The target is a bacterial toxin of the RelE/ParE family, part of a type II toxin-antitoxin system. Its binding site lies mostly on helices, where hydrophobic side chains sit among several negatively charged glutamates.

Target sequence: MKYTLTVRRVAELDITEAFNHYESVRLGLGHDFLLCLEEALSKIERTPKQYQFMHKELRRCLVHRFPYVVLYFIEDSCIIVTAVLHARKNPSSWDERT

Starting design, a 94-residue minibinder: SEEELERAVRSLRLHLIGMAAQAKTLIKLFKKNGYGDLEKKFQRILKEVEGFLEESEAPKNKAKYIKRARKVIKDAYKAFVDVVDLTQKIKAAQ

Here is the predicted structure of the unmutated complex.
């Protein structure tokens, strides 16, 4: 089954915040984060049902090297990325993204 | 392949998002500190990056878009690197 992957605007804002954070730590670190995020999105796209439910309908995929998770759900043949958040955020903040 | 083109466009979109964020930060910094020429330079970079972001949602020709977007990203990155020392000096004076 072939899925399309869409990143919601609110998740793009999450990515912007993470990128700015890492660039403030060290020039180029934000770009490293984006490369690892791209890898996570590719893994999700290839096997979107392989990742377990973490909260309600949301599934999560860890971003390699960085303490971030990609939160997404599947609707029909669409993968919808709704958040890119620090892994230590409380699960209650994830309810706002469903 | 079409799948490879789709992944490349998505990858470029992520980098354009980051570069738009960097440009916005620099525009504010240069405006606040009286660097009008640099403010205008990064306003032009931001406008171009935002145009490529909009196009990335549905490019008419993915292969041509990818080639053009890579050049925009390369040029923006060089512009960011060129002002790193100045931005550090401005922040240190605050």
């Amino acid at each position: 089954m072939k899925y399309t992957l869409t990143v919601r605007r609110v998740a793009e804002l999450d990515i912007t915040e993470a990128f700015n954070h890492y660039e403030s730590v060290r020039l180029g670190l934000g770009h490293d984060f984006l490369l690892c995020l791209e890898e996570a999105l590719s893994k999700i796209e290839r096997t979107p049902k392989q990742y377990q439910f973490m909260h309600k309908e949301l599934r999560r995929c860890l971003v390699h090297r960085f303490p971030y998770v990609v939160l997404y759900f599947i609707e029909d043949s669409c993968i919808i990325v709704t958040a890119v958040l620090h892994a230590r955020k409380n699960p209650s903040s994830w309810d706002e993204r469903t | 392949s079409e799948e490879e083109l789709e992944r490349a466009v998505r990858s470029l979109r992520l980098h354009l998002i980051g570069m738009a964020a960097q440009a916005k930060t620099l525009i504010k910094l240069f405006k606040k500190n009286g660097y009008g020429d640099l403010e205008k330079k990064f306003q032009r970079i931001l406008k171009e990056v935002e145009g490529f972001l909009e196009e990335s949602e549905a490019p008419k020709n993915k292969a041509k878009y990818i080639k053009r977007a890579r050049k925009v990203i390369k040029d923006a990155y060089k512009a960011f690197v060129d002002v790193v020392d100045l931005t550090q000096k401005i922040k240190a004076a605050q």

All structures and binding effects here are model predictions, and experiments might show something different.

The binder began with its first helix along the site. Its E3, R10 and R13 formed salt bridges with target K2, E45 and E12, respectively. Binder S11 hydrogen-bonded to target E38, while binder L14 and H15 rested against target leucines. From the third helix, V84 reached target L27. Each variant was built on and compared with the reference, meaning the best design so far.

On this prediction, Q22I made binding weaker. The first-helix glutamine had leaned on target F19 and hydrogen-bonded to target E23. Isoleucine touched both without the bond, and binder M19 lost contact with target H31. A side chain that branches so near the backbone may have sat awkwardly in this helix.

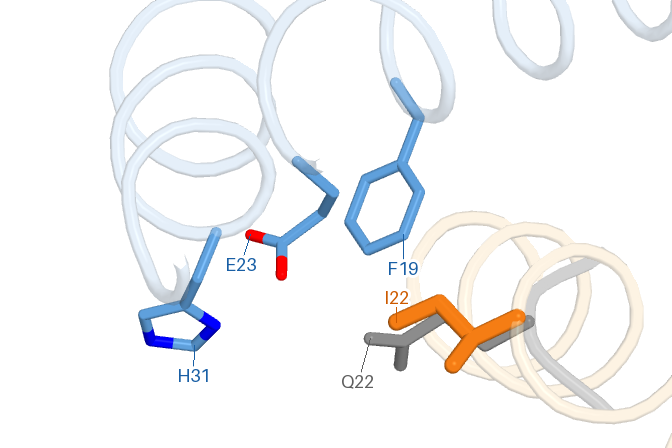
Q22I beside target F19, E23 and H31, with the old side chain in gray, the new one in orange and target residues in blue. Each close-up shows one of several predicted models, with close polar atoms joined by dashes; the text goes by what most predictions agree on, which may be fewer bonds.

For this binder, R7W+A21S hindered predicted binding. Both first-helix positions had only grazed the target. Tryptophan now lay against target E38, L41 and S42, and serine hydrogen-bonded to target N20. These added contacts did not explain the decline, and neither mutation could be singled out.

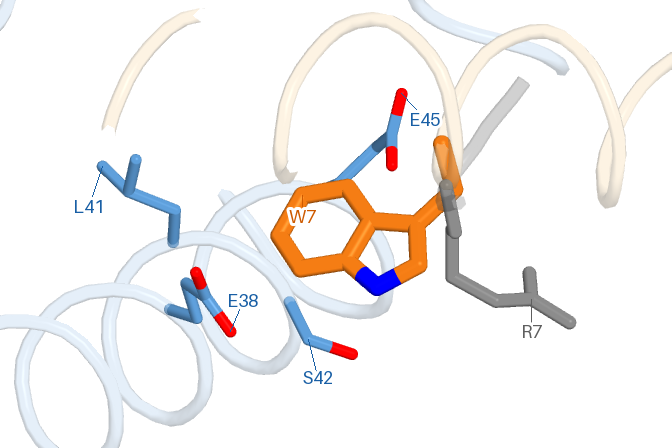
R7W with target E38, L41, S42 and E45.

Engineered into the reference, R13H+L14P greatly loosened modelled binding. Binder R13 had paired with target E12, and L14 had nestled against target L37 and E38, but the variant could not be placed reliably. Proline tends to break helices and histidine is mostly uncharged, so either could have contributed.

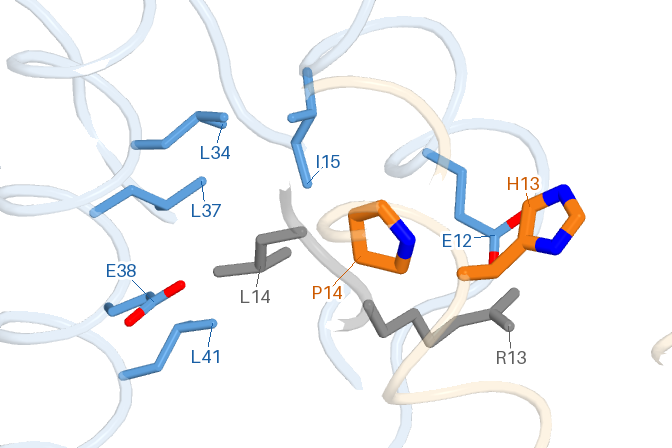
R13H+L14P with target E12, I15, L34, L37, E38 and L41.

The next mutation was Q22L, and the computed outcome was essentially no change. Leucine touched target F19, E23 and L27, and binder E57 gained a salt bridge with target R9. The glutamine's hydrogen bond to E23 disappeared again, suggesting that it was dispensable. The reference kept Q22.

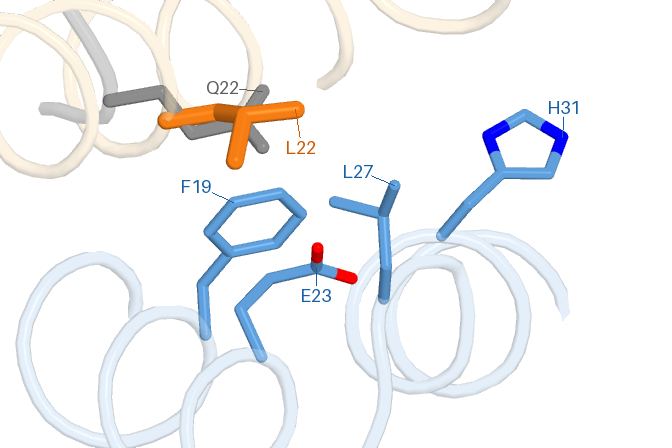
Q22L with target F19, E23, L27 and H31.

The short version for R13E: predicted binding was worse. Arginine had offered a positive charge to target E12, and glutamate put a negative one in its place. Repulsion was a plausible cause, though there was no dependable structure to confirm it.

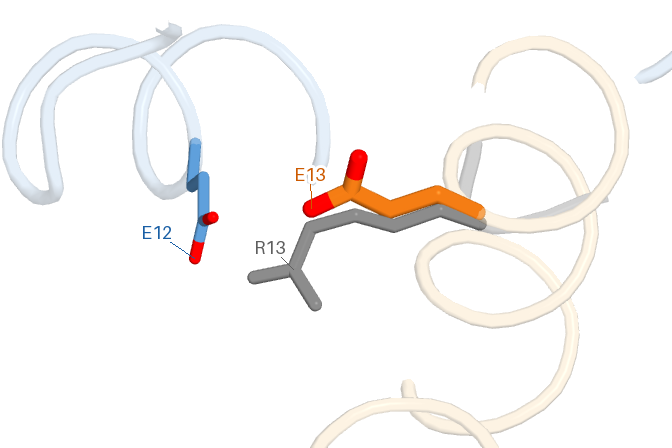
R13E with target E12.

When A21N+Y77D was introduced, modelled binding was greatly weakened. Binder A21 had sat just within reach of target T16 and N20, and Y77, on the third helix, had skimmed target H31. With such light contacts beforehand and an uncertain placement afterward, the cause remained unclear.

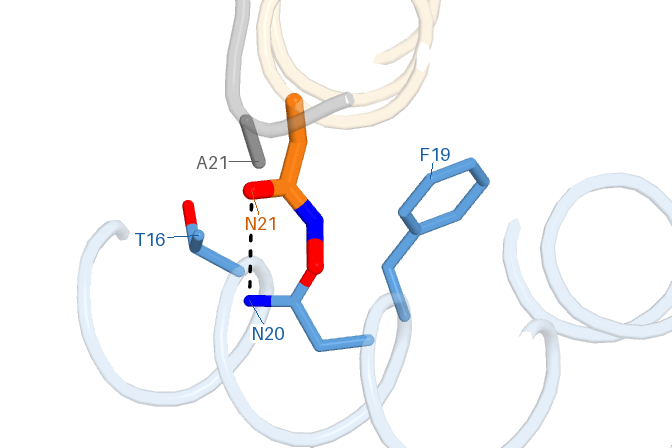
A21N with target T16, F19 and N20.

Q22W+Y77S was predicted to make binding weaker. It replaced the glutamine that met target F19 and E23 and the tyrosine near target H31, and no trustworthy complex emerged. Tryptophan may have been too bulky, or the tyrosine ring may have been missed.

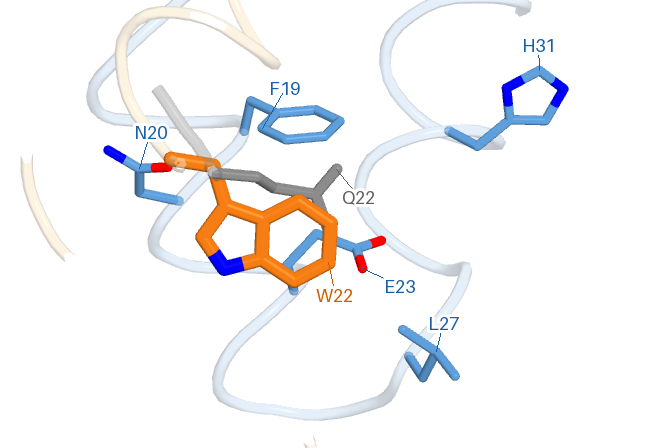
Q22W with target F19, N20, E23, L27 and H31.

For this binder, R7K was binding-neutral in the model. Arginine had brushed target E38, S42 and E45, and lysine stayed loosely near the same glutamates. Keeping the positive charge probably made this an easy swap, but it was not carried forward.

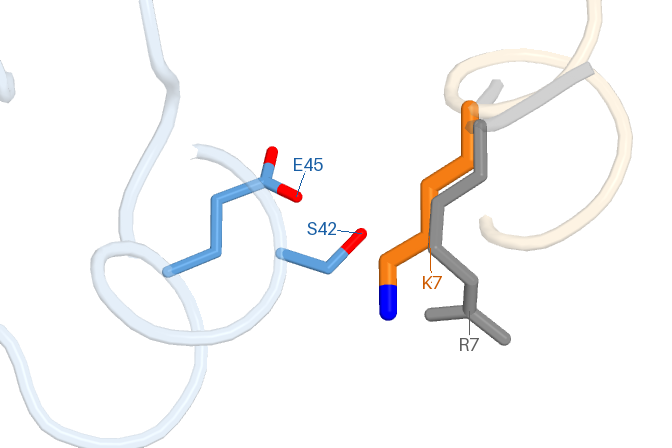
R7K with target S42 and E45.

Built into the reference, S11N tightened predicted binding. The first-helix serine had both touched and hydrogen-bonded to target E38, whereas asparagine only lay against it, so the contacts did not account for the gain. This variant became the reference.

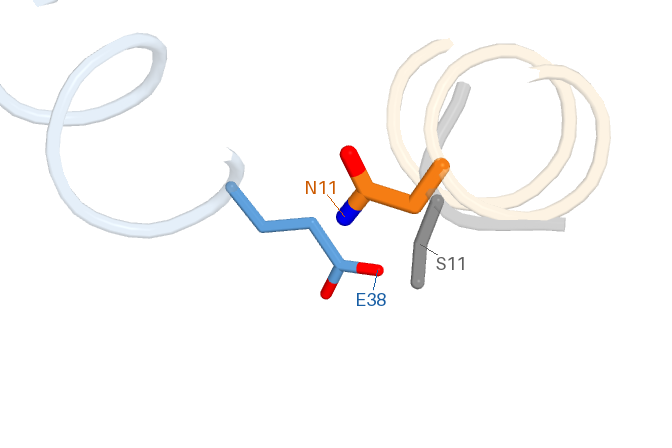
S11N with target E38.

The binder then received T25N, and the computed outcome was an improvement. Farther along the first helix, threonine had scarcely reached target N20, but asparagine hydrogen-bonded to it, plausibly because its amide extends farther from the backbone. Elsewhere, binder N11 gained a hydrogen bond to target E38 and binder I17 met target T16, while binder Q22 lost its bond to target E23. T25N joined S11N in the reference.

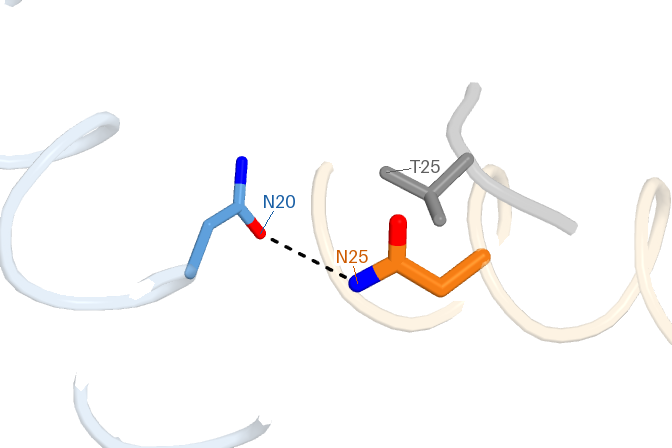
T25N with target N20.

The short version for R10K+I17V: much worse binding was expected. Binder R10 had lain against target L5 while pairing with target E45, and binder I17 had covered target E12 and T16. Both replacements kept the general chemistry but shortened the side chain. Lost reach may have mattered, although the variant had no reliable placement and the two effects could not be separated.

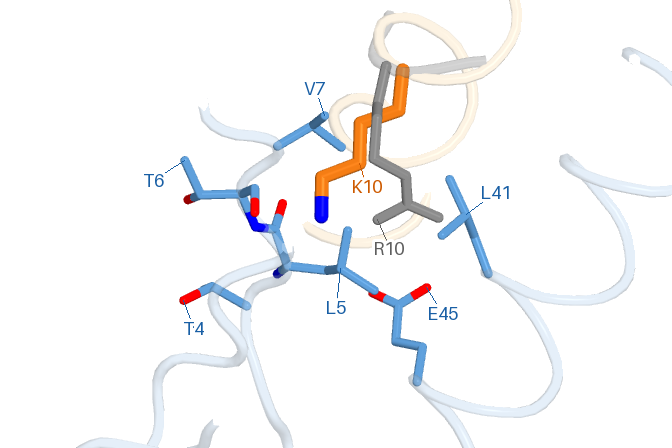
R10K, laid onto the earlier design's pose, with target T4, L5, T6, V7, L41 and E45.

When V84H was introduced, predicted binding was left essentially unchanged. Histidine rested on target L27 as valine had, while contacts elsewhere were both gained and lost. This third-helix position seemed to allow some variety, and the reference kept its valine.

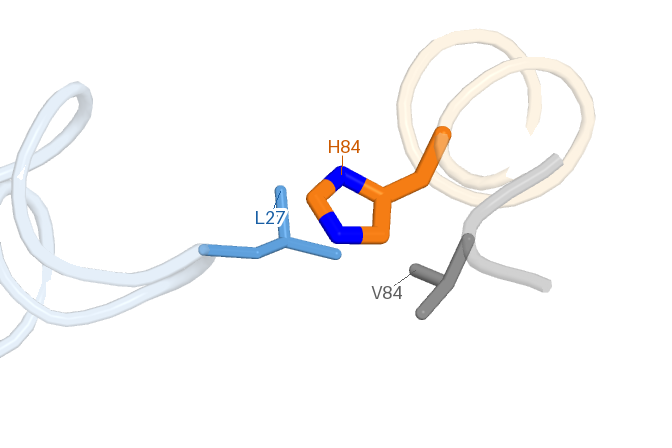
V84H with target L27.

On this prediction, R13D made binding far weaker. Arginine had bridged to target E12 despite lying near the positive target R9, and with aspartate the binder found no convincing position. As with R13E, the likely explanation was an acid facing another acid where a salt bridge had been.

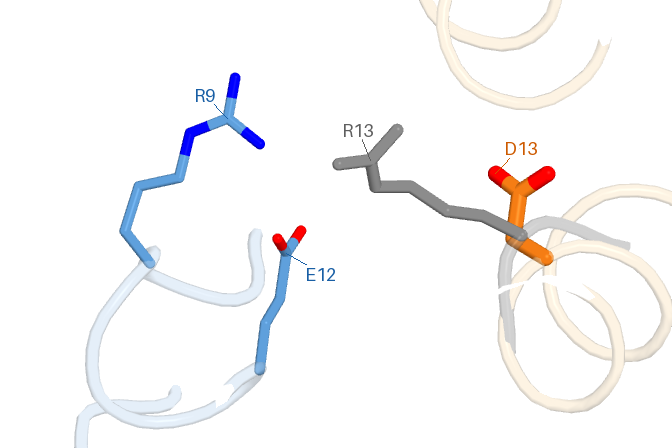
R13D with target R9 and E12.

For this binder, Q22S+F80V helped modelled binding greatly. In the reference, Q22 had leaned on target F19 and hydrogen-bonded to target H31, whereas serine only grazed F19. On the third helix, F80 had made no lasting target contact, and valine just reached target L27. Binder L14 and Y77 gained contact with target L37 and H31, respectively, although N11 lost its hydrogen bond to target E38. Smaller side chains may have let the helices settle more snugly, but neither mutation was tested alone. Both were carried into the reference.

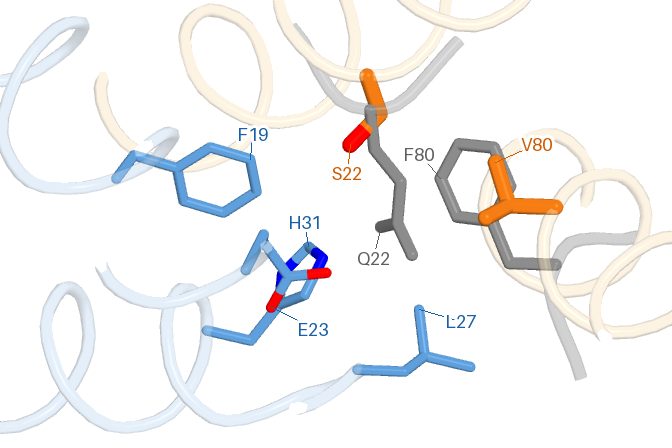
Q22S+F80V with target F19, E23, L27 and H31.

Engineered into that reference, H15R loosened predicted binding. The first-helix histidine had fitted against target L34 and L35 while hydrogen-bonding to target E38. Arginine made a salt bridge with E38 but gave up the leucines. Apparently the charge pair did not make up for the ring's hydrophobic contact.

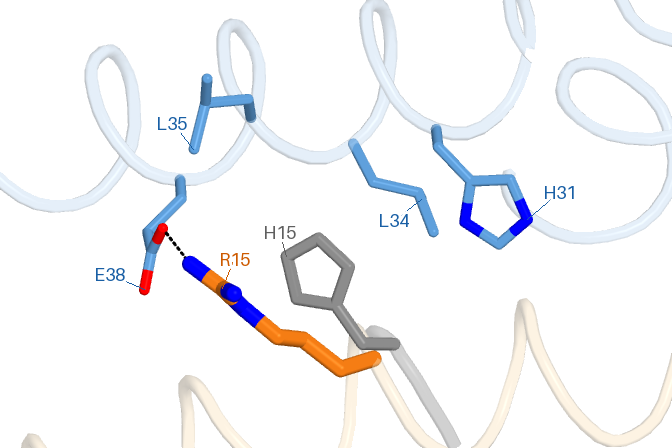
H15R with target H31, L34, L35 and E38.

The next mutation was N25H, and the computed outcome was a steep decline. Asparagine's hydrogen bond to target N20 vanished, and histidine found no consistent partner. Together with T25N, this suggested that the position depended on the length and geometry of the amide.

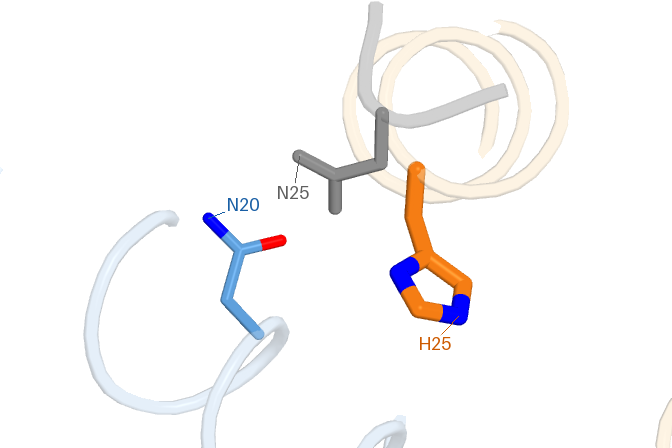
N25H with target N20.

The best design overall carried S11N+Q22S+T25N+F80V. It was predicted to bind far better than the start, with a confidently modelled interface.

Final sequence: SEEELERAVRNLRLHLIGMAASAKNLIKLFKKNGYGDLEKKFQRILKEVEGFLEESEAPKNKAKYIKRARKVIKDAYKAVVDVVDLTQKIKAAQ

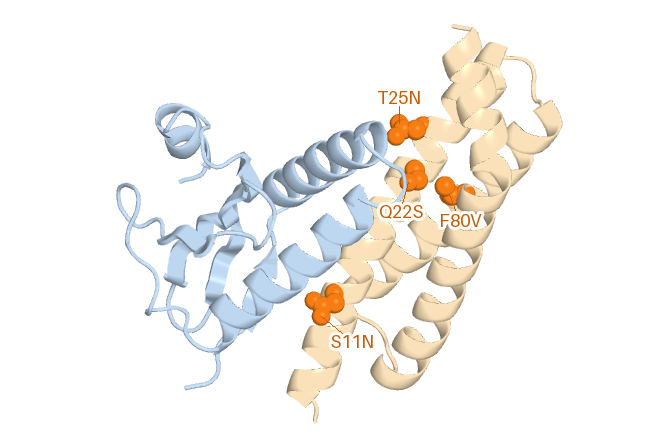
The whole final complex, with the target in pale blue, the binder in pale orange and side chains that differ from the start as orange spheres.

For this target, the predictions favored a main helix that met the glutamates with arginines: binder R13 at target E12, and binder R7 and R10 at target E45. They also favored close packing, with the hydrophobic L14 on target L37, I17 on target T16, and the H15 ring on target L34 and L35. Asparagine suited binder position 11, beside target E38, and position 25, where it hydrogen-bonded to target N20. Smaller side chains at binder positions 22 and 80 were favored as a pair, while Y77 and V84 added third-helix support at target H31 and L27.

The clearest things to avoid in the binder, according to the predictions, were an acid at position 13, arginine at 15, isoleucine at 22 and histidine at 25. Proline in the main helix, shorter side chains at 10 and 17, tryptophan at 7 or 22, and replacements for A21 or Y77 also called for caution, though each was seen only alongside another mutation.